Researcher: What surface of the target does this binder cover?

Modeller: The target is a CSD domain-containing protein. The binder, an antibody Fv, covers a strand face with exposed aromatic side chains, bordered by lysines and acidic residues. All structures and binding outcomes here are computed, not measured.

Researcher: These are the sequences, with the binder's heavy and light chains called HC and LC and each numbered sequentially, without an antibody scheme.

Target: MSEGTVKWFNKKKNFGFIESEGQEDIFFHGSKIVDHGFFGLQANDRVTFEVRDTPQGRQAVNVKVTGN

Starting binder: VH: QVQLVQSGAEVKKPGASVKVSCKASGYTFTNYDMHWVRQAPGQGLEWMGYIFIYKGRALYNEKFRGKATMTSDTSASTAYMELSSLRSDDTAVYYCARSGDGSRGMDYWGQGTTVTVSS VL: DIVMTQSPSTLSASVGDRVTITCKASQDVVELLAWYQQKPGKAPKLLISDGDERASGVPSRFSGSGSGTEFTLTISSLQPDDFATYFCQQLMSTPKTFGQGTKLEIK

Co-folded model of the target and the binder:
């Protein structure tokens, strides 16, 4: 379980990046969002997530907005 | 209207340091990342790192860790890159460039700052 | 590091030609690929983001395509202003590496 801040999310392309202290930015696909804000995932939303190794590299999964 | 204006050219001796500034205007400075890219004479582009202005947090190309220090002053809408322990192979043009919507590419670039290191 | 390999390294063409520049990534970068144009003595200029999205003010003769590990930049009808060096860049992982560049020269 990791914590971070949504750096940006491209709704049209359905992917984005999470900024997390001490780590490089972490890619996530919109299909891995399990909980998002009122109008969808926004830049600067705080999230919890898990890191998974994939053929494309490390990605965030189980992305949940933490409500503050 | 977005503009990135860099500090002027620098000539330094080996062992010295240099601090390049990049003043932003025409947009909300804290909403974007600032990248630094170098280009040695006659060479291609080399990504050095970026600063996530909103958090004031830099992420470096490991090649430049300990060589480059990237900071920002949000009250002055200015990003900085300091290079330490300069060597002749640090001679290059250094660009700042902002990234919109995170890492979607660098849509505005500074004019470049030439740093020449010679004995 | 993800290595970005451009081909060709140099391309000679005439005004009105259709040209294609290829960029291959050593790892899957999804669609996180940008293309830049650079003229001598000038900063690079963004042409294409996210593999295929034309940046504001970029003429429609420029187009990008591809995903994963292979991307192309196409100029459908060369204009005199298009003779420059072109770079791709992956934005998937740090370091955000550039290709070595493709110099487009007038024939």
């Amino acid at each position: 379980m990791s914590e971070g801040t949504v750096k940006w999310f491209n709704k049209k392309k359905n992917f984005g990046f999470i900024e997390s202290e001490g780590q490089e930015d972490i890619f996530f696909h919109g299909s891995k969002i399990v909980d998002h804000g009122f109008f969808g995932l926004q830049a600067n939303d705080r999230v919890t997530f898990e890191v998974r190794d994939t053929p494309q590299g490390r990605q965030a999964v189980n992305v949940k907005v933490t409500g503050n | 209207q977005v503009q990135l204006v860099q500090s002027g050219a620098e000539v330094k001796k080996p062992g010295a340091s240099v601090k390049v500034s990049c003043k932003a205007s025409g947009y909300t400075f804290t909403n974007y990342d600032m990248h630094w890219v170098r280009q040695a004479p006659g060479q291609g582009l080399e990504w050095m790192g970026y600063i996530f202005i909103y958090k004031g947090r830099a992420l470096y190309n490991e090649k430049f860790r300990g060589k480059a220090t990237m900071t920002s002053d949000t009250s002055a809408s200015t990003a900085y890159m300091e290079l330490s322990s300069l060597r002749s192979d640090d001679t290059a043009v250094y660009y700042c460039a902002r990234s919109g919507d995170g890492s979607r590419g660098m849509d505005y670039w500074g004019q470049g700052t030439t740093v020449t290191v010679s004995s | 590091d993800i290595v970005m390999t451009q081909s060709p390294s140099t391309l000679s063409a005439s005004v009105g030609d259709r040209v294609t520049i290829t960029c291959k990534a050593s790892q899957d970068v999804v669609e996180l690929l940008a293309w830049y144009q650079q003229k001598p003595g000038k900063a690079p200029k963004l042409l294409i983001s996210d593999g295929d999205e034309r940046a504001s003010g970029v003429p429609s003769r420029f187009s990008g395509s591809g995903s994963g590990t292979e991307f192309t930049l196409t100029i459908s009808s060369l204009q005199p202003d298009d003779f420059a060096t072109y770079f791709c860049q992956q934005l998937m992982s740090t370091p955000k590496t550039f290709g070595q560049g493709t110099k487009l020269e007038i024939k």

Would a mutant with HC Arg57 to Ile and HC Arg104 to His outcompete this parent sequence?

Modeller: No, it is predicted to lose. HC Arg57 forms salt bridges with target Glu19 and Glu21 and hydrogen-bonds to the backbone between them, while HC Arg104 rests against target Trp8. The mutant cannot be placed reliably, but isoleucine could make none of those polar contacts, which may contribute.

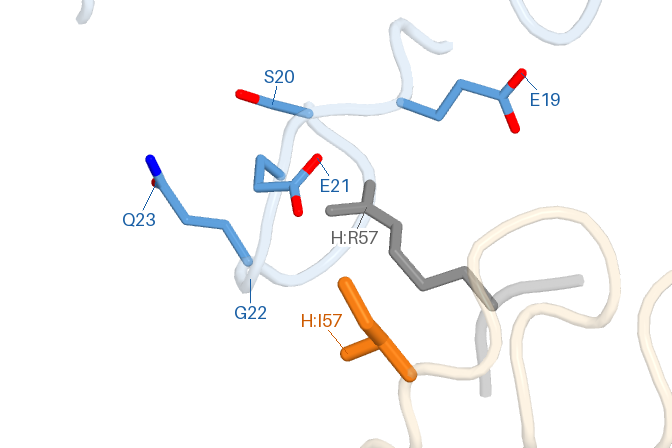
HC Arg57 to Ile near target Glu19, Ser20 and Glu21, with the old side chain gray, the new one orange and target residues blue. Dashes in these pictures mark polar contacts in a single prediction; the discussion ignores those that don't recur across predictions.

Researcher: After HC Ser103 to Leu and LC Asp52 to Tyr, how well does it bind?

Modeller: Less well, the prediction suggests. HC Ser103 only grazes target Trp8, whereas LC Asp52 pairs with target Lys13. The new contacts are uncertain; tyrosine gives up the negative charge, and leucine might crowd the tryptophan.

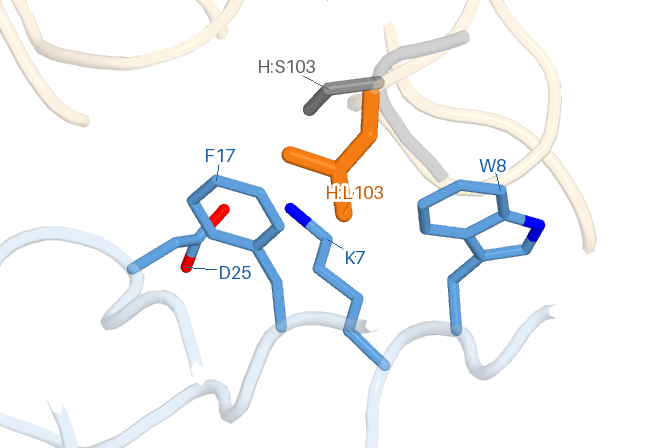
HC Ser103 to Leu near target Trp8 and Phe17.

Researcher: Where does HC Asp33 to Gly with HC Arg57 to Leu belong: stronger binder, weaker binder or no change?

Modeller: Weaker binder, as modelled. HC Asp33 forms a salt bridge with target Lys7, and HC Arg57 reaches target Glu19 and Glu21. No dependable arrangement emerges, plausibly because both replacements are uncharged.

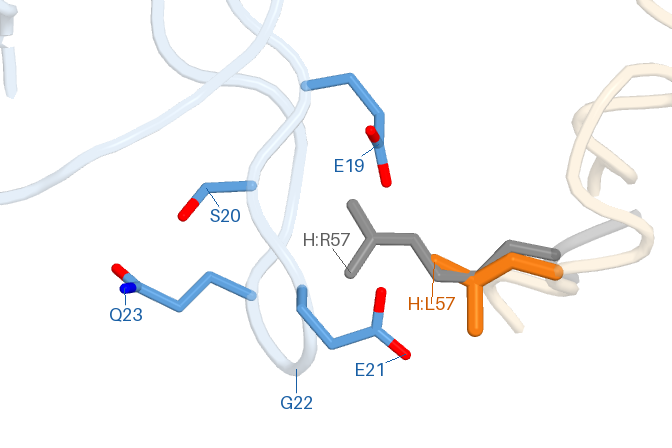
HC Arg57 to Leu, overlaid on the parent pose near target Glu19 and Glu21.

Researcher: Do HC Phe52 to Met and LC Glu53 to Asp strengthen or weaken the complex?

Modeller: They are predicted to weaken it. HC Phe52 lies against target Lys7 and Glu19, and LC Glu53 against target Lys13. The mutant's geometry is unresolved, but losing a flat ring and shortening an acid could loosen both patches.

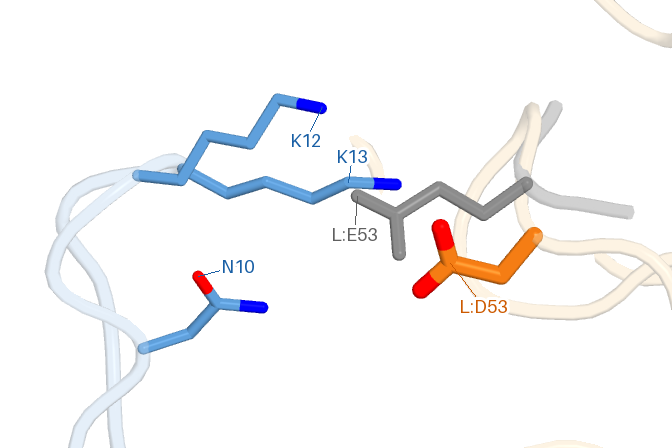
LC Glu53 to Asp near target Lys12 and Lys13.

Researcher: Would HC Tyr50 to Met with LC Ser93 to Ile outcompete the parent sequence?

Modeller: No, it is expected to lose. HC Tyr50 hydrogen-bonds to target Lys7 and Asp25, while LC Ser93 just brushes target Glu24. Methionine lacks the tyrosine hydroxyl, a possible cause, though there is no trustworthy structure to check.

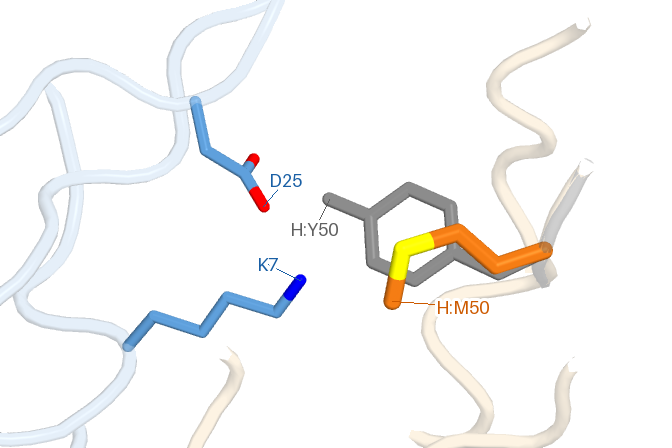
HC Tyr50 to Met, overlaid on the parent pose near target Lys7 and Asp25.

Researcher: How well does it bind after HC Tyr50 to Asp and HC Arg57 to Gln?

Modeller: Probably less well, by the prediction, which leaves the docking uncertain. Aspartate could put a negative charge near target Asp25, formerly a hydrogen-bond partner. Glutamine is polar but cannot replace arginine's salt bridges to the target glutamates.

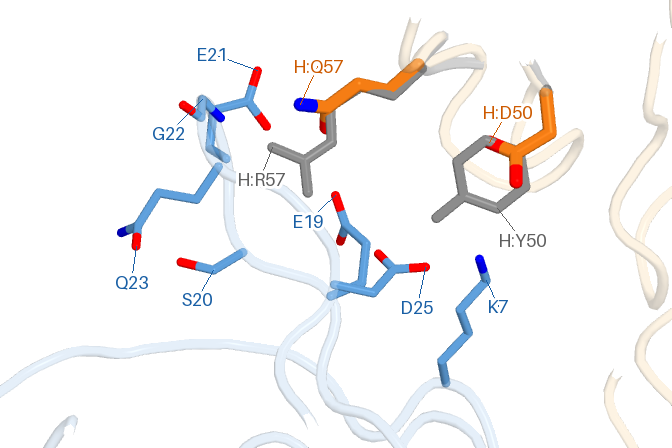
HC Tyr50 to Asp and HC Arg57 to Gln, overlaid on the parent pose near target Lys7, Glu19, Glu21 and Asp25.

Researcher: Sort HC Asp33 to Pro with HC Arg104 to Gly: stronger, weaker or unchanged?

Modeller: A weaker predicted binder. The side chains that meet target Lys7 and Trp8 are gone, and no clear binding mode appears. Proline restricts a backbone and glycine frees it, so the loops might also change shape.

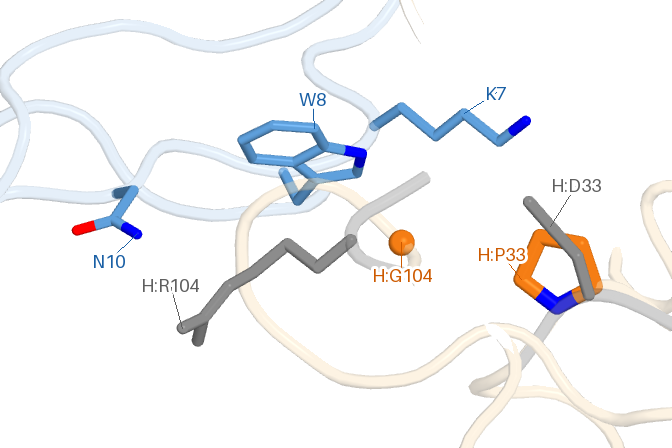
HC Asp33 to Pro and HC Arg104 to Gly, overlaid on the parent pose near target Lys7 and Trp8.

Researcher: Do HC Leu59 to Asp and LC Glu31 to Asp strengthen or weaken the complex?

Modeller: They weaken the modelled complex. HC Leu59 sits against target Glu24, which might repel an aspartate. LC Glu31 pairs with target Lys13, which a shorter acid might miss. The mutant's placement is too uncertain to confirm either idea.

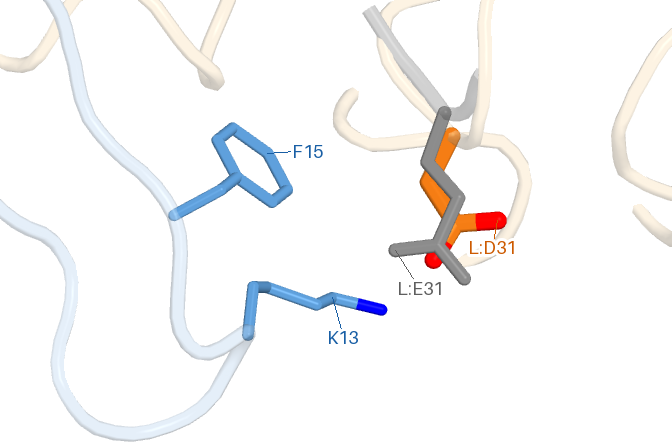
LC Glu31 to Asp near target Lys13 and Phe15.

Researcher: Would HC Tyr50 to Gln with LC Thr94 to His beat the parent sequence?

Modeller: No, the prediction has it losing. LC Thr94 hardly meets target Glu24, and the new contacts are unresolved. Glutamine can hydrogen-bond, but may lack the reach and rigidity with which HC Tyr50 engages target Lys7 and Asp25.

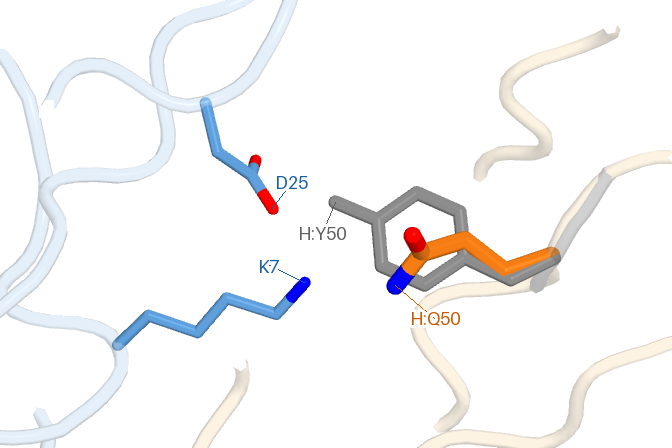
HC Tyr50 to Gln, overlaid on the parent pose near target Lys7 and Asp25.

Researcher: After LC Asp28 to Arg and LC Lys96 to Phe, how well does it bind?

Modeller: Better, by the prediction, so this becomes the parent sequence. The contacts don't explain why. LC Asp28 hydrogen-bonds to target Gln56, which arginine only skims, and neither residue at LC position 96 steadily touches the target. Elsewhere, HC Tyr54 gains packing against target Thr5, but HC Arg57 loses its backbone bond to target Ser20.

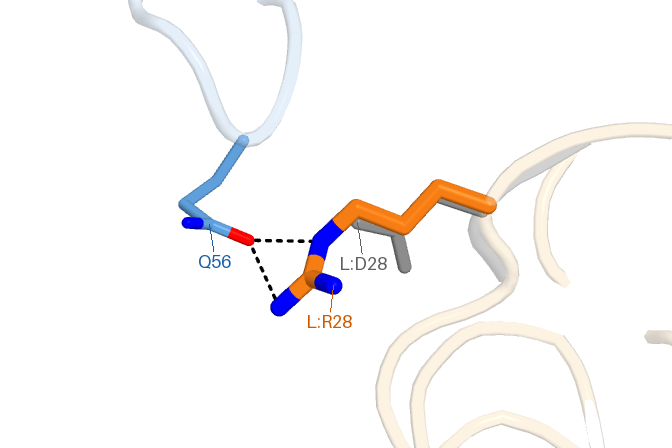
LC Asp28 to Arg near target Gln56, with the old binder overlaid on the new pose.

Researcher: Which bin takes HC Tyr54 to Phe with HC Gly105 to Ala: stronger, weaker or unchanged?

Modeller: Stronger, as computed, and both carry forward. Either ring lies against target Thr5 and Asn44, so the hydroxyl seems dispensable. HC position 105 makes no lasting target contact before or after, though alanine might steady the loop. HC Asp33 also gains packing against target Lys7. Neither substitution can be credited alone.

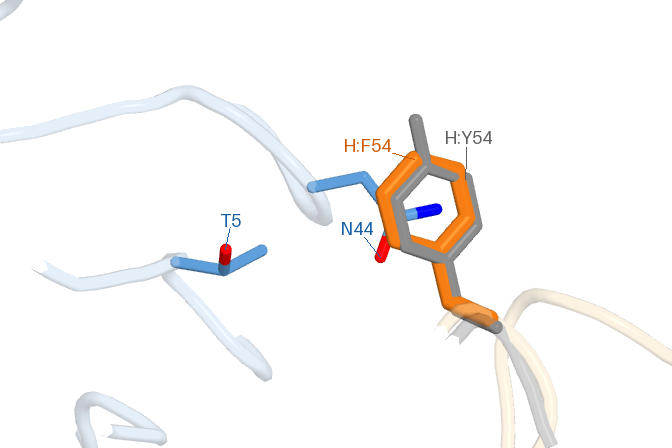
HC Tyr54 to Phe near target Thr5 and Asn44.

Researcher: Do HC Tyr50 to Arg and HC Gly100 to Phe strengthen or weaken the complex?

Modeller: They are predicted to weaken it greatly, leaving no reliable structure. Arginine could repel target Lys7, to which the tyrosine hydrogen-bonds. HC Gly100 lightly touches target Trp8, and there may be no room for a ring.

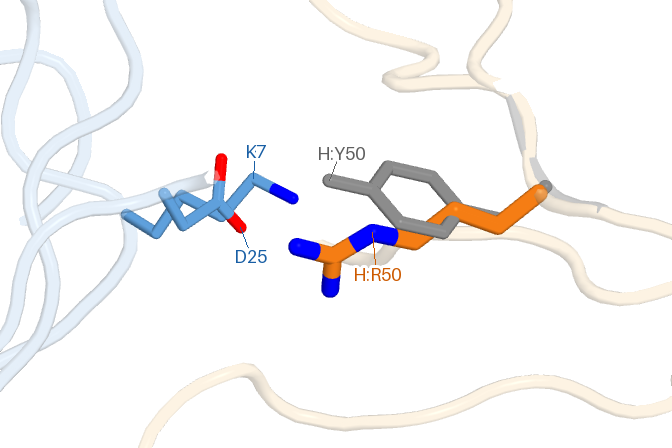
HC Tyr50 to Arg, overlaid on the parent pose near target Lys7 and Asp25.

Researcher: Would HC Gly102 to Asn with HC Ser103 to Gly outcompete the parent sequence?

Modeller: No, it is expected to lose by a wide margin. HC Asn102 keeps the backbone hydrogen bond to target Asn10 and adds packing there, while HC position 103 still grazes target Trp8. Despite gains elsewhere, the heavy chain loses contacts with target Thr5, Lys7 and Asn44. The contacts leave so large a drop unexplained; altered loop flexibility is one possibility.

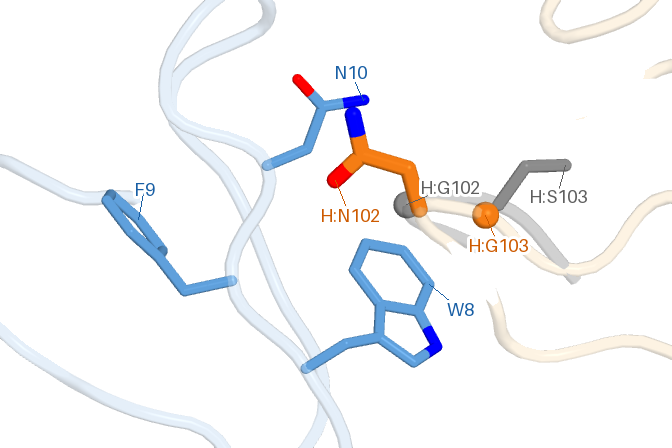
HC Gly102 to Asn and HC Ser103 to Gly near target Trp8 and Asn10.

Researcher: How well does it bind after HC Gly102 to Asn with LC Arg28 to Asp?

Modeller: Probably better, as modelled, and this becomes the parent sequence. HC Asn102 again adds packing against target Asn10, and LC Asp28 recovers its hydrogen bond and packing with target Gln56. Salt bridges form from HC Lys55 to target Glu19 and LC Glu31 to target Lys13, although HC Tyr50 loses its bond to target Lys7. Since asparagine is tolerated here, suspicion for the previous mutant falls on HC Gly103.

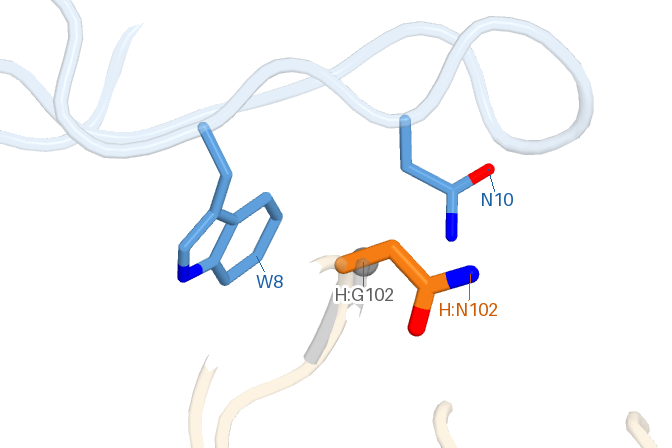
HC Gly102 to Asn near target Trp8 and Asn10.

Researcher: Is HC Arg57 to Lys with HC Ser103 to Gly stronger, weaker or unchanged?

Modeller: Much weaker, by the prediction. Arginine bridges target Glu19 and Glu21; lysine keeps only the first, adding a backbone bond to target Ser20. HC position 103 still brushes target Trp8, but HC Asn102 loses hold of target Asn10. The missing salt bridge, a looser loop or both could be responsible.

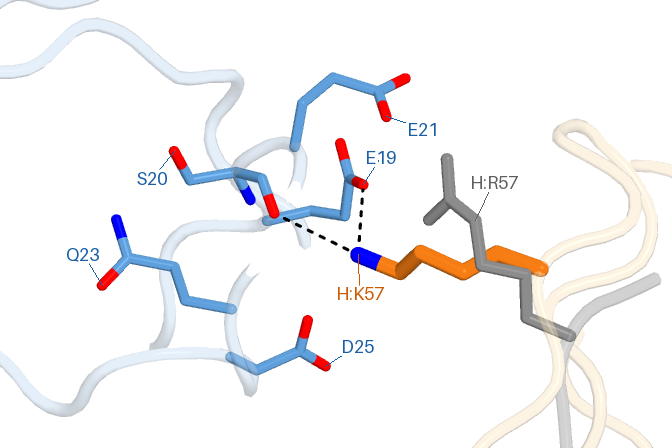
HC Arg57 to Lys near target Glu19, Ser20 and Glu21.

Researcher: Which design ranks best overall?

Modeller: The one differing from the start by HC Phe54, HC Asn102, HC Ala105 and LC Phe96. Its predicted binding is far better, and its interface is modelled with confidence.

Best design: VH: QVQLVQSGAEVKKPGASVKVSCKASGYTFTNYDMHWVRQAPGQGLEWMGYIFIFKGRALYNEKFRGKATMTSDTSASTAYMELSSLRSDDTAVYYCARSGDNSRAMDYWGQGTTVTVSS VL: DIVMTQSPSTLSASVGDRVTITCKASQDVVELLAWYQQKPGKAPKLLISDGDERASGVPSRFSGSGSGTEFTLTISSLQPDDFATYFCQQLMSTPFTFGQGTKLEIK

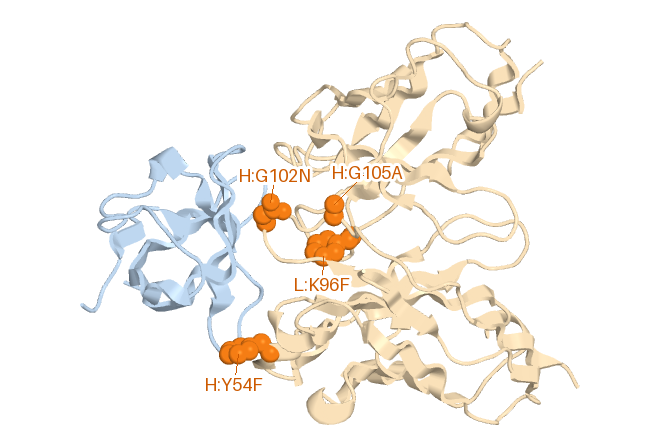
The whole final complex, with the target pale blue, the binder pale orange and side chains that differ from the start as orange spheres.

Researcher: What does this target want from a binder?

Modeller: The predictions favor hydrophobic packing surrounded by matched charges. LC Leu32 covers target Phe15, Phe17 and Phe27, with LC Val30 and LC Met92 joining it on the last. Acids suit the target's lysines: HC Asp33 for Lys7, LC Glu53 for Lys12, and LC Glu31 and LC Asp52 for Lys13. HC Lys55 and HC Arg57 answer target Glu19, with the arginine also reaching target Glu21. They also favor a ring at HC position 52, LC Asp28 beside target Gln56, and backbone hydrogen bonds from HC Gly100 and HC Asn102 to target Trp8 and Asn10.

They disfavor removing those charges, shortening the LC glutamates, and replacing HC Arg57, HC Tyr50 or HC Ser103. Every substitution comes paired with another, so the warnings that recur across mutants deserve the most weight.